The target is a DUF123 domain-containing protein from Nisaea.

Target sequence: MSGTALDGLAEAIRALVPECGDLHQSPESLRSDPGSYLLLLHLPAPLAATVRDRPADLPAGFYVYAGSARGPGGISARLGRHLRGDGKQRWHIDQVTARADQRAGFDFSEMTECDLIGRLTADGAFSPPVAGFGSSDCGTCKAHFLRYAPSSGS

Starting binder sequence: QHFNKDEEILYDFFEAILDFLKRLLQIFEDNDMENSREYRFLLILLDIFQGYIDYLELKKYKKEEEEKKKKQ

Folding the sequences together gives this model.
């Protein structure tokens, strides 16, 4: 059963990334092959995060994170960890997944996380709330973590 | 349900390596060396070892889910 709160974000993403397949909400439905993913999150309340030892205030709302899963167990291991939301905090994104009340993901075999971010940031509704979040390996992306905030009436 | 003994040893080992790599990355960041090839290499190593931890955690999760089904 898909999460109702994330349906709008998922549809906005599908419009920009038609390569999206099924939206996964549970680790059990994930494939084990390597690939990239988009992690969709809803924060029900503001979060005072820390990114590279600096405070970063995240408003309540909808977020998407692009990552890769190249290790053993592929998408199932890495994205599944994010969907469970119960692991030790090892990545900056873990602060956000621990506080999200809805988590879901799309997986991709052929697109990179930079490709995905490029598609999403072509739309003004997606913007990085924290510069450099998740993008240290990418020379062209400002961040791999985006807030979804569609403009009213624009 | 816990990791078996071998998996527990591997998990602890990978966590120790991950903690060590994070400390090295911090030293590079403290010295403004984020643009170095060595920093990039450390990031690659970090991702590799996190991947092994992710895999072990997935195996544990699957075992726990199977155990829940048996108790139903």
């Amino acid at each position: 059963m898909s999460g109702t709160a994330l349906d709008g974000l998922a549809e906005a993403i599908r419009a920009l990334v038609p390569e999206c397949g099924d939206l996964h909400q549970s680790p059990e439905s994930l494939r084990s092959d390597p690939g990239s993913y988009l992690l969709l999150l809803h924060l029900p309340a503001p979060l005072a995060a820390t990114v590279r030892d600096r405070p970063a205030d995240l408003p309540a709302g909808f977020y998407v994170y692009a990552g890769s899963a190249r290790g053993p167990g592929g998408i199932s291991a890495r994205l599944g960890r994010h969907l469970r939301g119960d692991g030790k905090q090892r990545w900056h994104i873990d602060q956000v997944t621990a506080r999200a009340d809805q988590r879901a993901g799309f997986d991709f075999s052929e697109m990179t996380e930079c490709d995905l971010i490029g598609r999403l940031t072509a739309d003004g509704a997606f913007s990085p709330p924290v510069a450099g979040f998740g993008s240290s390996d990418c020379g062209t992306c400002k961040a791999h973590f985006l807030r979804y905030a569609p403009s009213s009436g624009s | 349900q816990h990791f078996n003994k071998d998996e527990e040893i591997l998990y602890d080992f990978f966590e120790a390596i991950l903690d060590f790599l994070k400390r090295l990355l911090q030293i590079f960041e403290d010295n403004d060396m984020e643009n170095s090839r060595e920093y990039r290499f450390l990031l690659i190593l970090l991702d590799i070892f996190q991947g092994y931890i992710d895999y072990l955690e997935l195996k544990k999760y699957k075992k726990e889910e199977e155990e829940k089904k048996k108790k139903q």

All structures here were computed, and every change in binding is a model's assessment of a predicted interface, not a measurement.

The first step made p.Tyr11Phe + p.Glu15His in the binder's first helix. Tyr11 had hydrogen-bonded to target Arg90, and Glu15 had formed salt bridges with target Lys88 and Arg90. The pair was predicted to be damaging, so the starting design remained the baseline. No reliable binding geometry emerged, but losing both a hydroxyl and a negative charge probably left those basic residues poorly partnered.

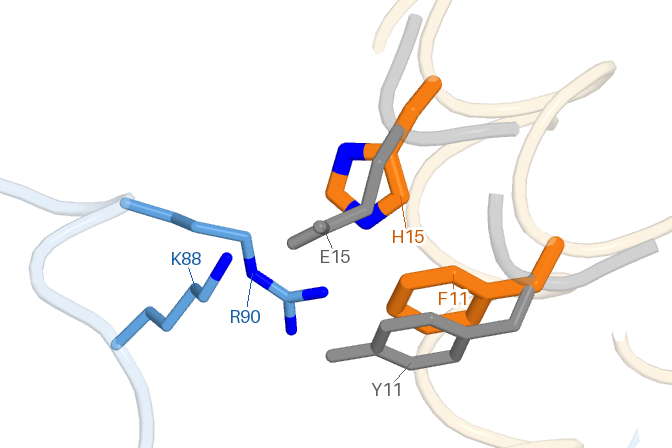
The p.Tyr11Phe + p.Glu15His edits near target Lys88 and Arg90, with old side chains in gray, new ones in orange and target residues in blue. The close-ups each come from a single predicted structure, whose polar contacts are dashed; the text counts only contacts that most of the models share.

Next came p.Leu43Glu + p.Ile53Leu, in the second helix. Leu43 had grazed target Ser136 and Asp137, and Ile53 had just reached target Arg90. Both were predicted to be tolerated, leaving the baseline unchanged. Glu43 found no lasting partner, while Leu53 settled against Arg90, suggesting that these marginal positions contributed little.

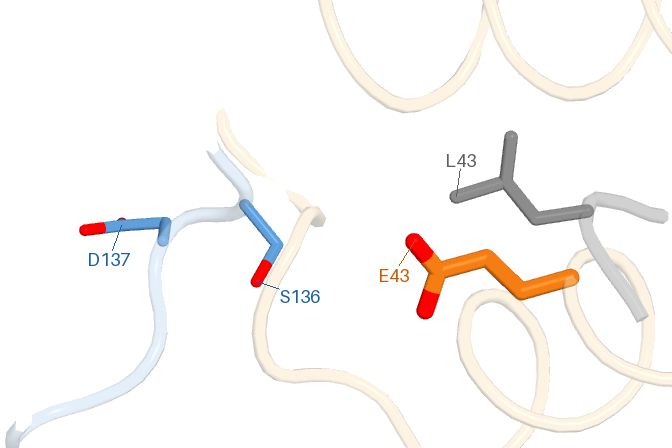
The p.Leu43Glu edit near target Ser136 and Asp137.

The third step combined p.Glu57Asp + p.Leu58Trp + p.Glu65Asp. Glu57 had formed salt bridges with target Arg81 and Arg90, Leu58 had rested against target Ser76 and Ala77, and Glu65 had brushed target Glu28. A large predicted loss ruled the set out. The complex could not be modelled with confidence, though the shorter Asp57 may have fallen short of the arginines, and tryptophan may have been too bulky for leucine's place.

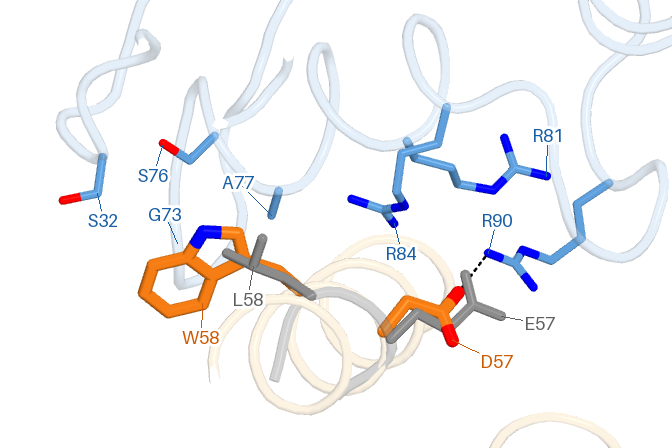
The p.Leu58Trp and p.Glu57Asp edits, with target Ser76, Ala77, Arg81 and Arg90 among the residues shown.

In p.Glu15Asp + p.Glu65Lys, one edit shortened the acid paired with target Lys88 and Arg90, and the other reversed the charge beside target Glu28. This was predicted to be advantageous and became the baseline. Asp15 kept both salt bridges, Lys65 formed one with Glu28, and binder Tyr61 also met Glu28, although binder Tyr11 and Glu57 lost their bonds to Arg90. Turning a like-charge encounter into an attraction plausibly helped, but neither edit was tested alone.

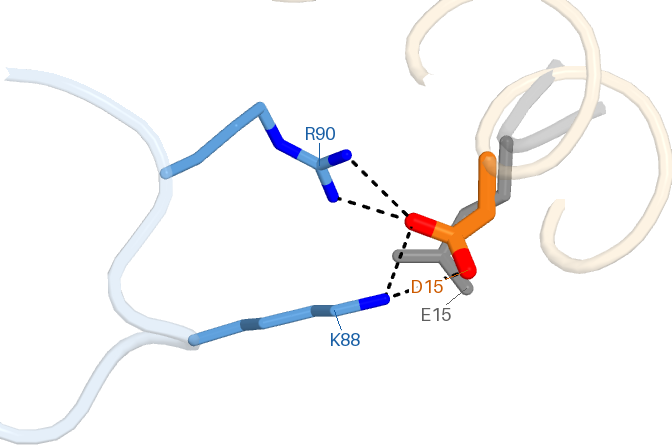
The p.Glu15Asp edit beside target Lys88 and Arg90.

The following step, p.Asp15Ile + p.Leu43Ile, replaced the partner of target Lys88 and Arg90 and a leucine then lying against target Ser136. The model predicted a loss, and the edits were dropped. Ile15 only skimmed Arg90, binder Leu18 lost touch with that arginine, and Ile43 shifted to target Asp137. Binder Glu57 regained its bridge to Arg90, which apparently could not make up for the missing charge at position 15.

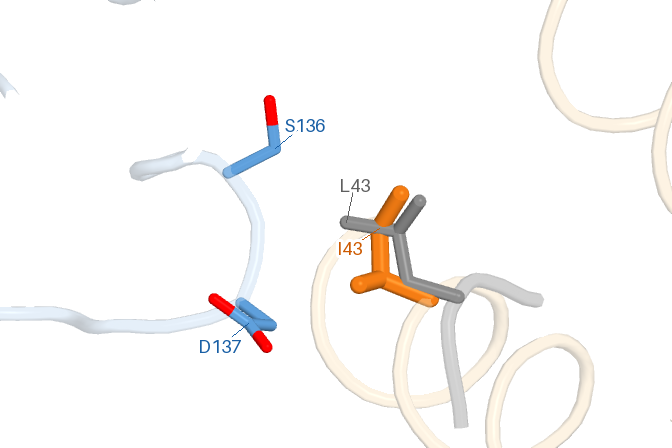
The p.Leu43Ile edit beside target Ser136 and Asp137.

Step six introduced p.Leu46Ile + p.Tyr55Arg. Leu46 had leaned on target Trp91, and Tyr55 had covered target Pro72 and Gly73. Predicted binding stayed about level, and the baseline stood. Both replacements kept those contacts, binder Leu18 and Lys22 reached Trp91, and binder Tyr11 recovered its hydrogen bond to target Arg90. Isoleucine matches leucine in size, and arginine's long chain could presumably cover the same surface as the ring.

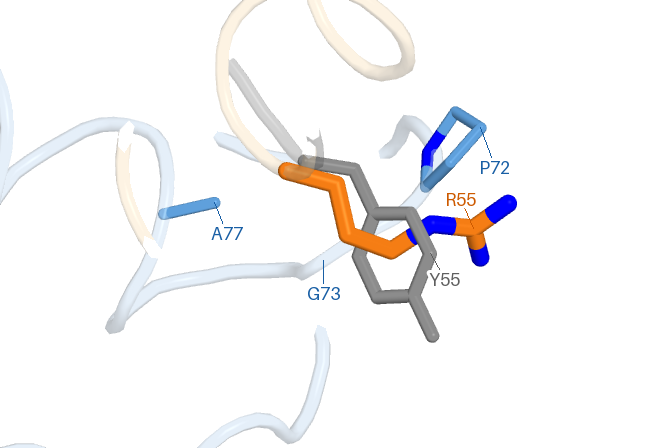
The p.Tyr55Arg edit near target Pro72, Gly73 and Ala77.

With p.Tyr55Phe + p.Leu58Phe, phenylalanines replaced the residues facing target Pro72 and Gly73 and target Ser76 and Ala77, respectively. The combination was predicted to be damaging and was set aside. Phe55 held Pro72 but lost Gly73, while Phe58 kept leucine's partners. So small a contact change explains little, though position 55 may prefer a polar tip, or position 58 a smaller side chain.

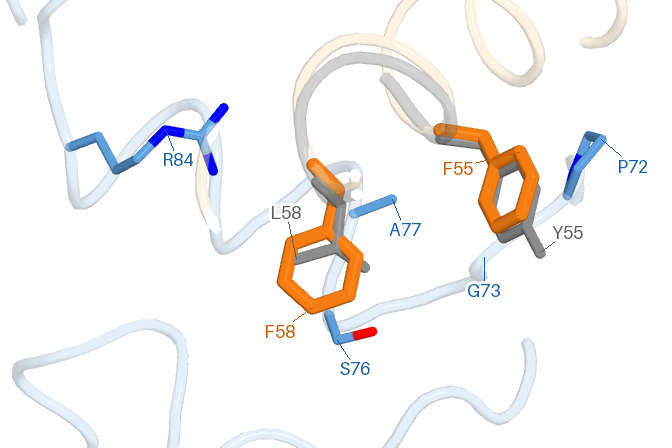
The p.Tyr55Phe + p.Leu58Phe edits near target Pro72, Gly73, Ser76 and Ala77.

The eighth step was p.Asp15Trp + p.Lys65His. Asp15 had bridged to target Lys88 and Arg90, and Lys65 to target Glu28. The result was a predicted loss, so neither edit was kept. Trp15 and His65 still touched the same target residues, but without salt bridges. Simple contact seemed a poor substitute for complementary charge.

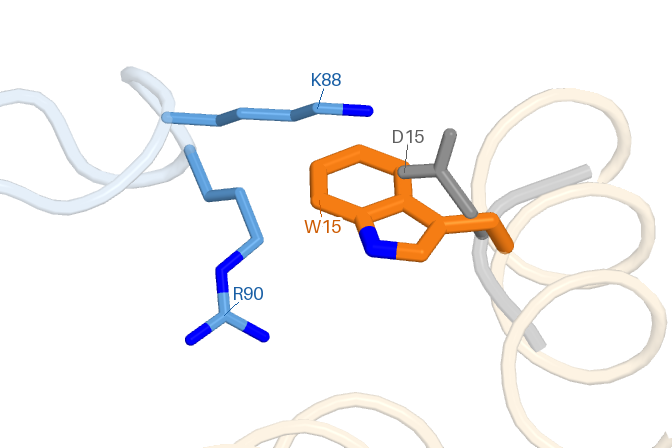
The p.Asp15Trp edit beside target Lys88 and Arg90.

Then came p.Leu18Ala + p.Lys22His + p.Asp30Lys, all in the first helix. Leu18 and Lys22 had lain against target Arg90, with Lys22 also hydrogen-bonding to its backbone, while Asp30 had no steady partner. A predicted gain made this the new baseline. Ala18 still touched Arg90, His22 bonded to the backbones of target Gln89 and Arg90, and Lys30 met target Asp53. Binder Asp15 added a backbone hydrogen bond with Arg90, and binder Glu29 and Asp32 engaged target His92 and Arg54, respectively. Binder Gln50 lost its hydrogen bond to target Trp91, and binder Tyr55 left target Gly73. Less bulk and less positive charge near Arg90 may have let the helix sit closer, though the edits' shares could not be separated.

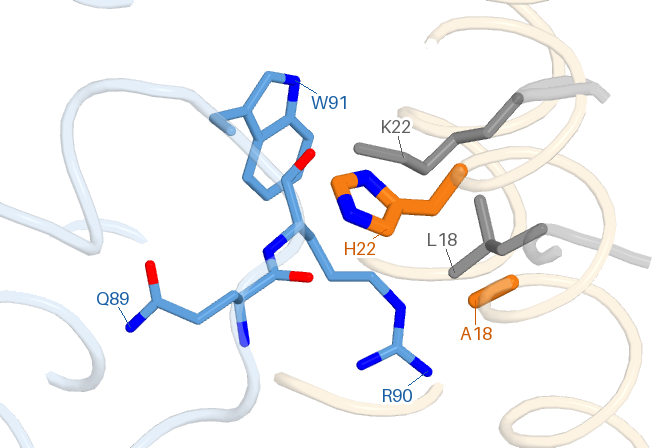
The p.Lys22His and p.Leu18Ala edits beside target Gln89, Arg90 and Trp91.

The next step tried p.Glu29Leu + p.Glu57Tyr. Glu29 had touched target Arg52 and hydrogen-bonded to target His92, and Glu57 by then bridged to target Arg84. These edits were predicted to be damaging and went no further. Leu29 retained only Arg52, and Tyr57 traded the salt bridge for packing against Arg84 and a hydrogen bond to target Asp86. Binder His22, Lys30 and Asp32 also lost contacts. Removing acids from beside target arginines was a likely cost.

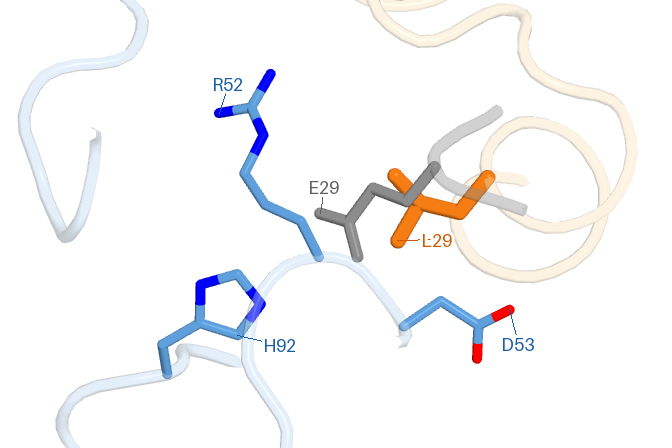
The p.Glu29Leu edit near target Arg52, Asp53 and His92.

In step eleven, p.Leu46Trp + p.Tyr55Phe + p.Lys65His altered the residues touching target Arg90 and Trp91, target Pro72, and target Glu28, respectively. The predicted loss was large, and the baseline held. Trp46 kept its partners, Phe55 added target Gly73, and His65 made a hydrogen bond in place of the salt bridge. Meanwhile, binder Asp15, Ala18 and His22 each lost an interaction with target Gln89 or Arg90. The bulky tryptophan may have pushed that loop away from the first helix, although the other edits had both appeared in earlier predicted losses.

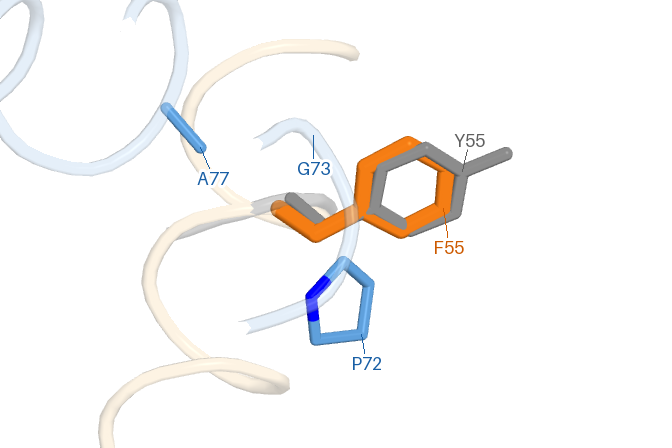
The p.Tyr55Phe edit near target Pro72, Gly73 and Ala77.

The pair p.Ala18Ile + p.Gln50Asp followed. Ala18 had sat against target Arg90, and Gln50 against target Trp91. It was predicted to be strongly damaging and was discarded. Ile18 still touched Arg90, and Asp50 gained a salt bridge to target Arg78 and a hydrogen bond to Trp91. However, binder Asp15, Asp19 and His22 lost polar links to target Gln89 or Arg90. Branched isoleucine may have crowded the loop, or the charge at position 50 may have been costly to bury.

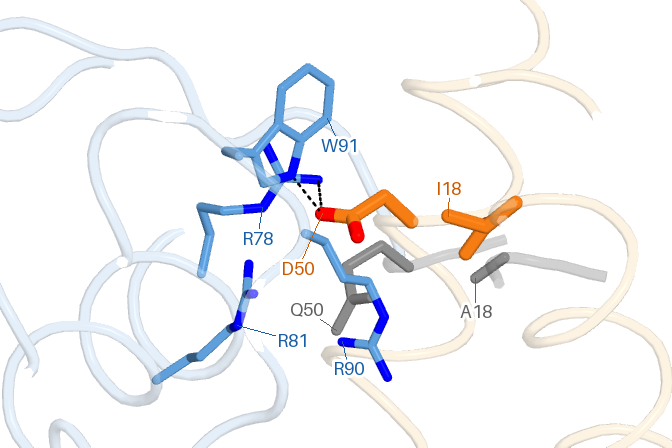
The p.Gln50Asp and p.Ala18Ile edits among target Arg78, Arg81, Arg90 and Trp91.

Step thirteen joined p.Asp15Glu + p.Lys30Tyr + p.Leu46Tyr. Asp15 had held target Lys88 and Arg90, Lys30 had touched target Asp53, and Leu46 had met target Arg90 and Trp91. A loss was predicted, so the baseline stayed. Glu15 kept the salt bridges but not the backbone hydrogen bond, Tyr30 remained against Asp53, and Tyr46 bonded to the backbone of Arg90. Despite some new contacts elsewhere, binder Ala18, Asp19 and His22 lost interactions along the loop from target Lys88 to Arg90, again suggesting crowding by larger side chains.

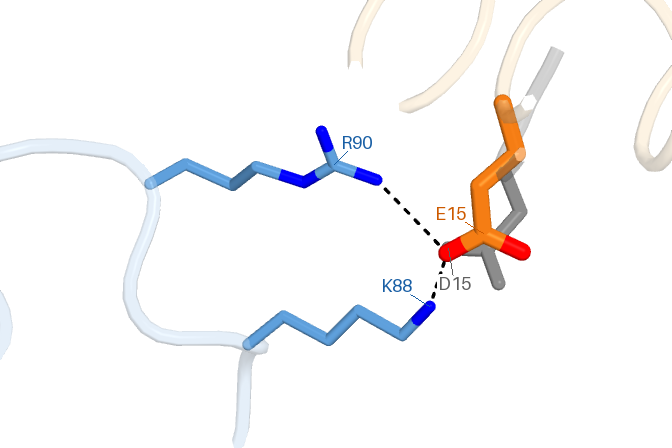
The p.Asp15Glu edit beside target Lys88 and Arg90.

Another step made p.His22Phe + p.Glu29Arg + p.Leu43Ile. His22 had bonded to the backbones of target Gln89 and Arg90, Glu29 had contacted target Arg52 and His92, and Leu43 had grazed target Ser136. The set was predicted to be tolerated but was not adopted. Phe22 lay against Arg90 without hydrogen bonds, Arg29 only brushed target Asp53 and His92, and Ile43 reached target Trp91. The new packing may have offset the losses, or the polar contacts at positions 22 and 29 mattered little, which would point to position 57 in the earlier p.Glu29Leu + p.Glu57Tyr result.

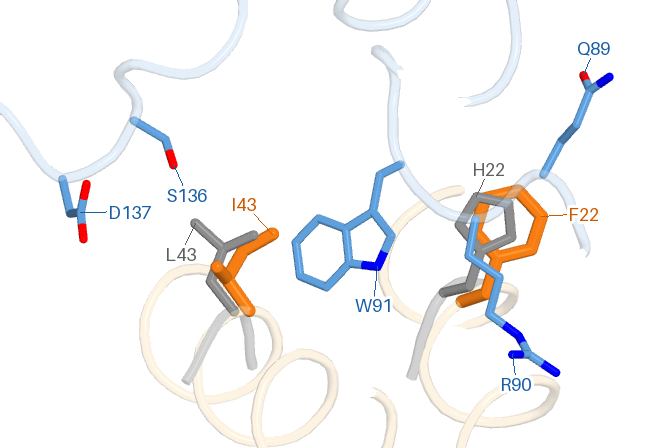
The p.His22Phe and p.Leu43Ile edits near target Gln89, Arg90, Trp91, Ser136 and Asp137.

Next, p.Phe28Tyr + p.Leu46Ala changed a residue with no stable target contact and the leucine against target Arg90 and Trp91. The model predicted this to be advantageous, and it became the baseline. Tyr28 stayed clear of the target, while Ala46 touched only Trp91. Binder His22 now also met Trp91, binder Gln50 hydrogen-bonded to it, and binder Tyr55 regained target Gly73, although bonds to target Gln89 and His92 disappeared. Alanine probably gave Trp91 room to settle, consistent with the predicted losses that accompanied aromatics at position 46, but a contribution from Tyr28 could not be excluded.

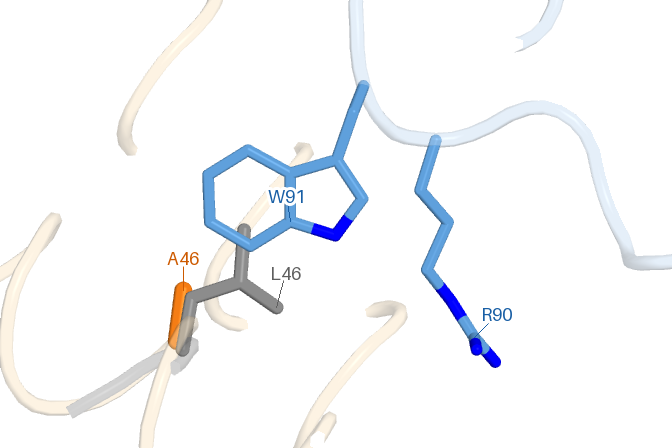
The p.Leu46Ala edit beside target Arg90 and Trp91.

Step sixteen was p.Asp15Ser + p.Ala18Leu + p.Asp54Glu. Asp15 had bridged to target Lys88 and Arg90, Ala18 had touched Arg90, and Asp54 had bridged to target Arg78 and Arg81. The outcome was a predicted loss, and the baseline was retained. Ser15 scarcely reached Arg90, Leu18 kept that contact, and Glu54 lost the bridge to Arg81. Weaker charge pairing on both helices was the likely cause, perhaps with added crowding at position 18.

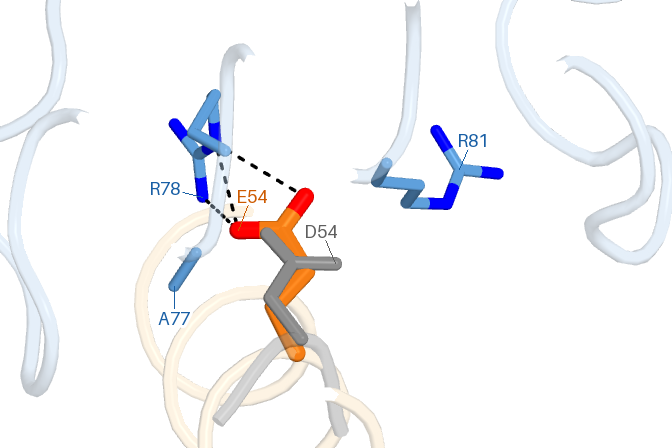
The p.Asp54Glu edit beside target Ala77, Arg78 and Arg81.

The best design carried p.Glu15Asp + p.Leu18Ala + p.Lys22His + p.Phe28Tyr + p.Asp30Lys + p.Leu46Ala + p.Glu65Lys. It had a confidently modelled interface and a large predicted gain over the start.

Final binder sequence: QHFNKDEEILYDFFDAIADFLHRLLQIYEKNDMENSREYRFLLILADIFQGYIDYLELKKYKKEKEEKKKKQ

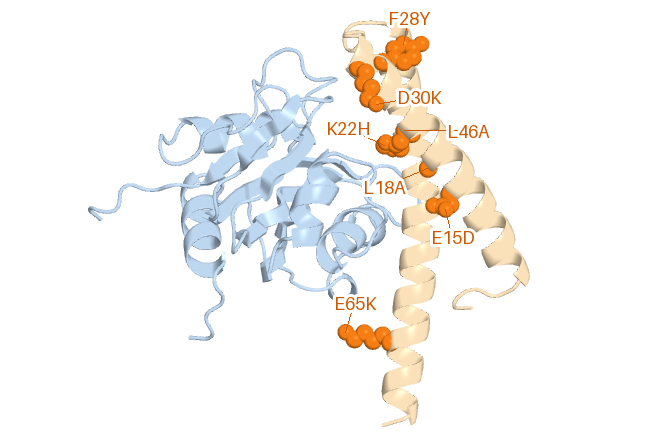
The whole final complex, with the target in pale blue, the binder in pale orange and side chains that differ from the start as orange spheres.

The predictions favored a binder that matched this target's charges and left room for its loop from Lys88 to Trp91. Binder Asp15 and Asp19 paired with target Lys88 and Arg90, binder Asp47 and Asp54 with target Arg78, Asp54 also with target Arg81, and binder Glu57 with target Arg84. Binder Lys65 supplied a positive charge for target Glu28. Alanines at binder positions 18 and 46 suited target Arg90 and Trp91, with binder His22 and Gln50 adding packing and hydrogen bonds. Binder Tyr52 and Tyr55 covered target Pro72, binder Leu58 fitted target Ser76 and Ala77, and binder Tyr61 lay against target Pro27, Glu28 and Arg84. Because edits always came in groups, these preferences were inferences. On that footing, the predictions argued against removing the charge at binder positions 15, 57 or 65, placing aromatics at 46 or 58, enlarging 18, or altering Asp54, even where the replacement offered new contacts.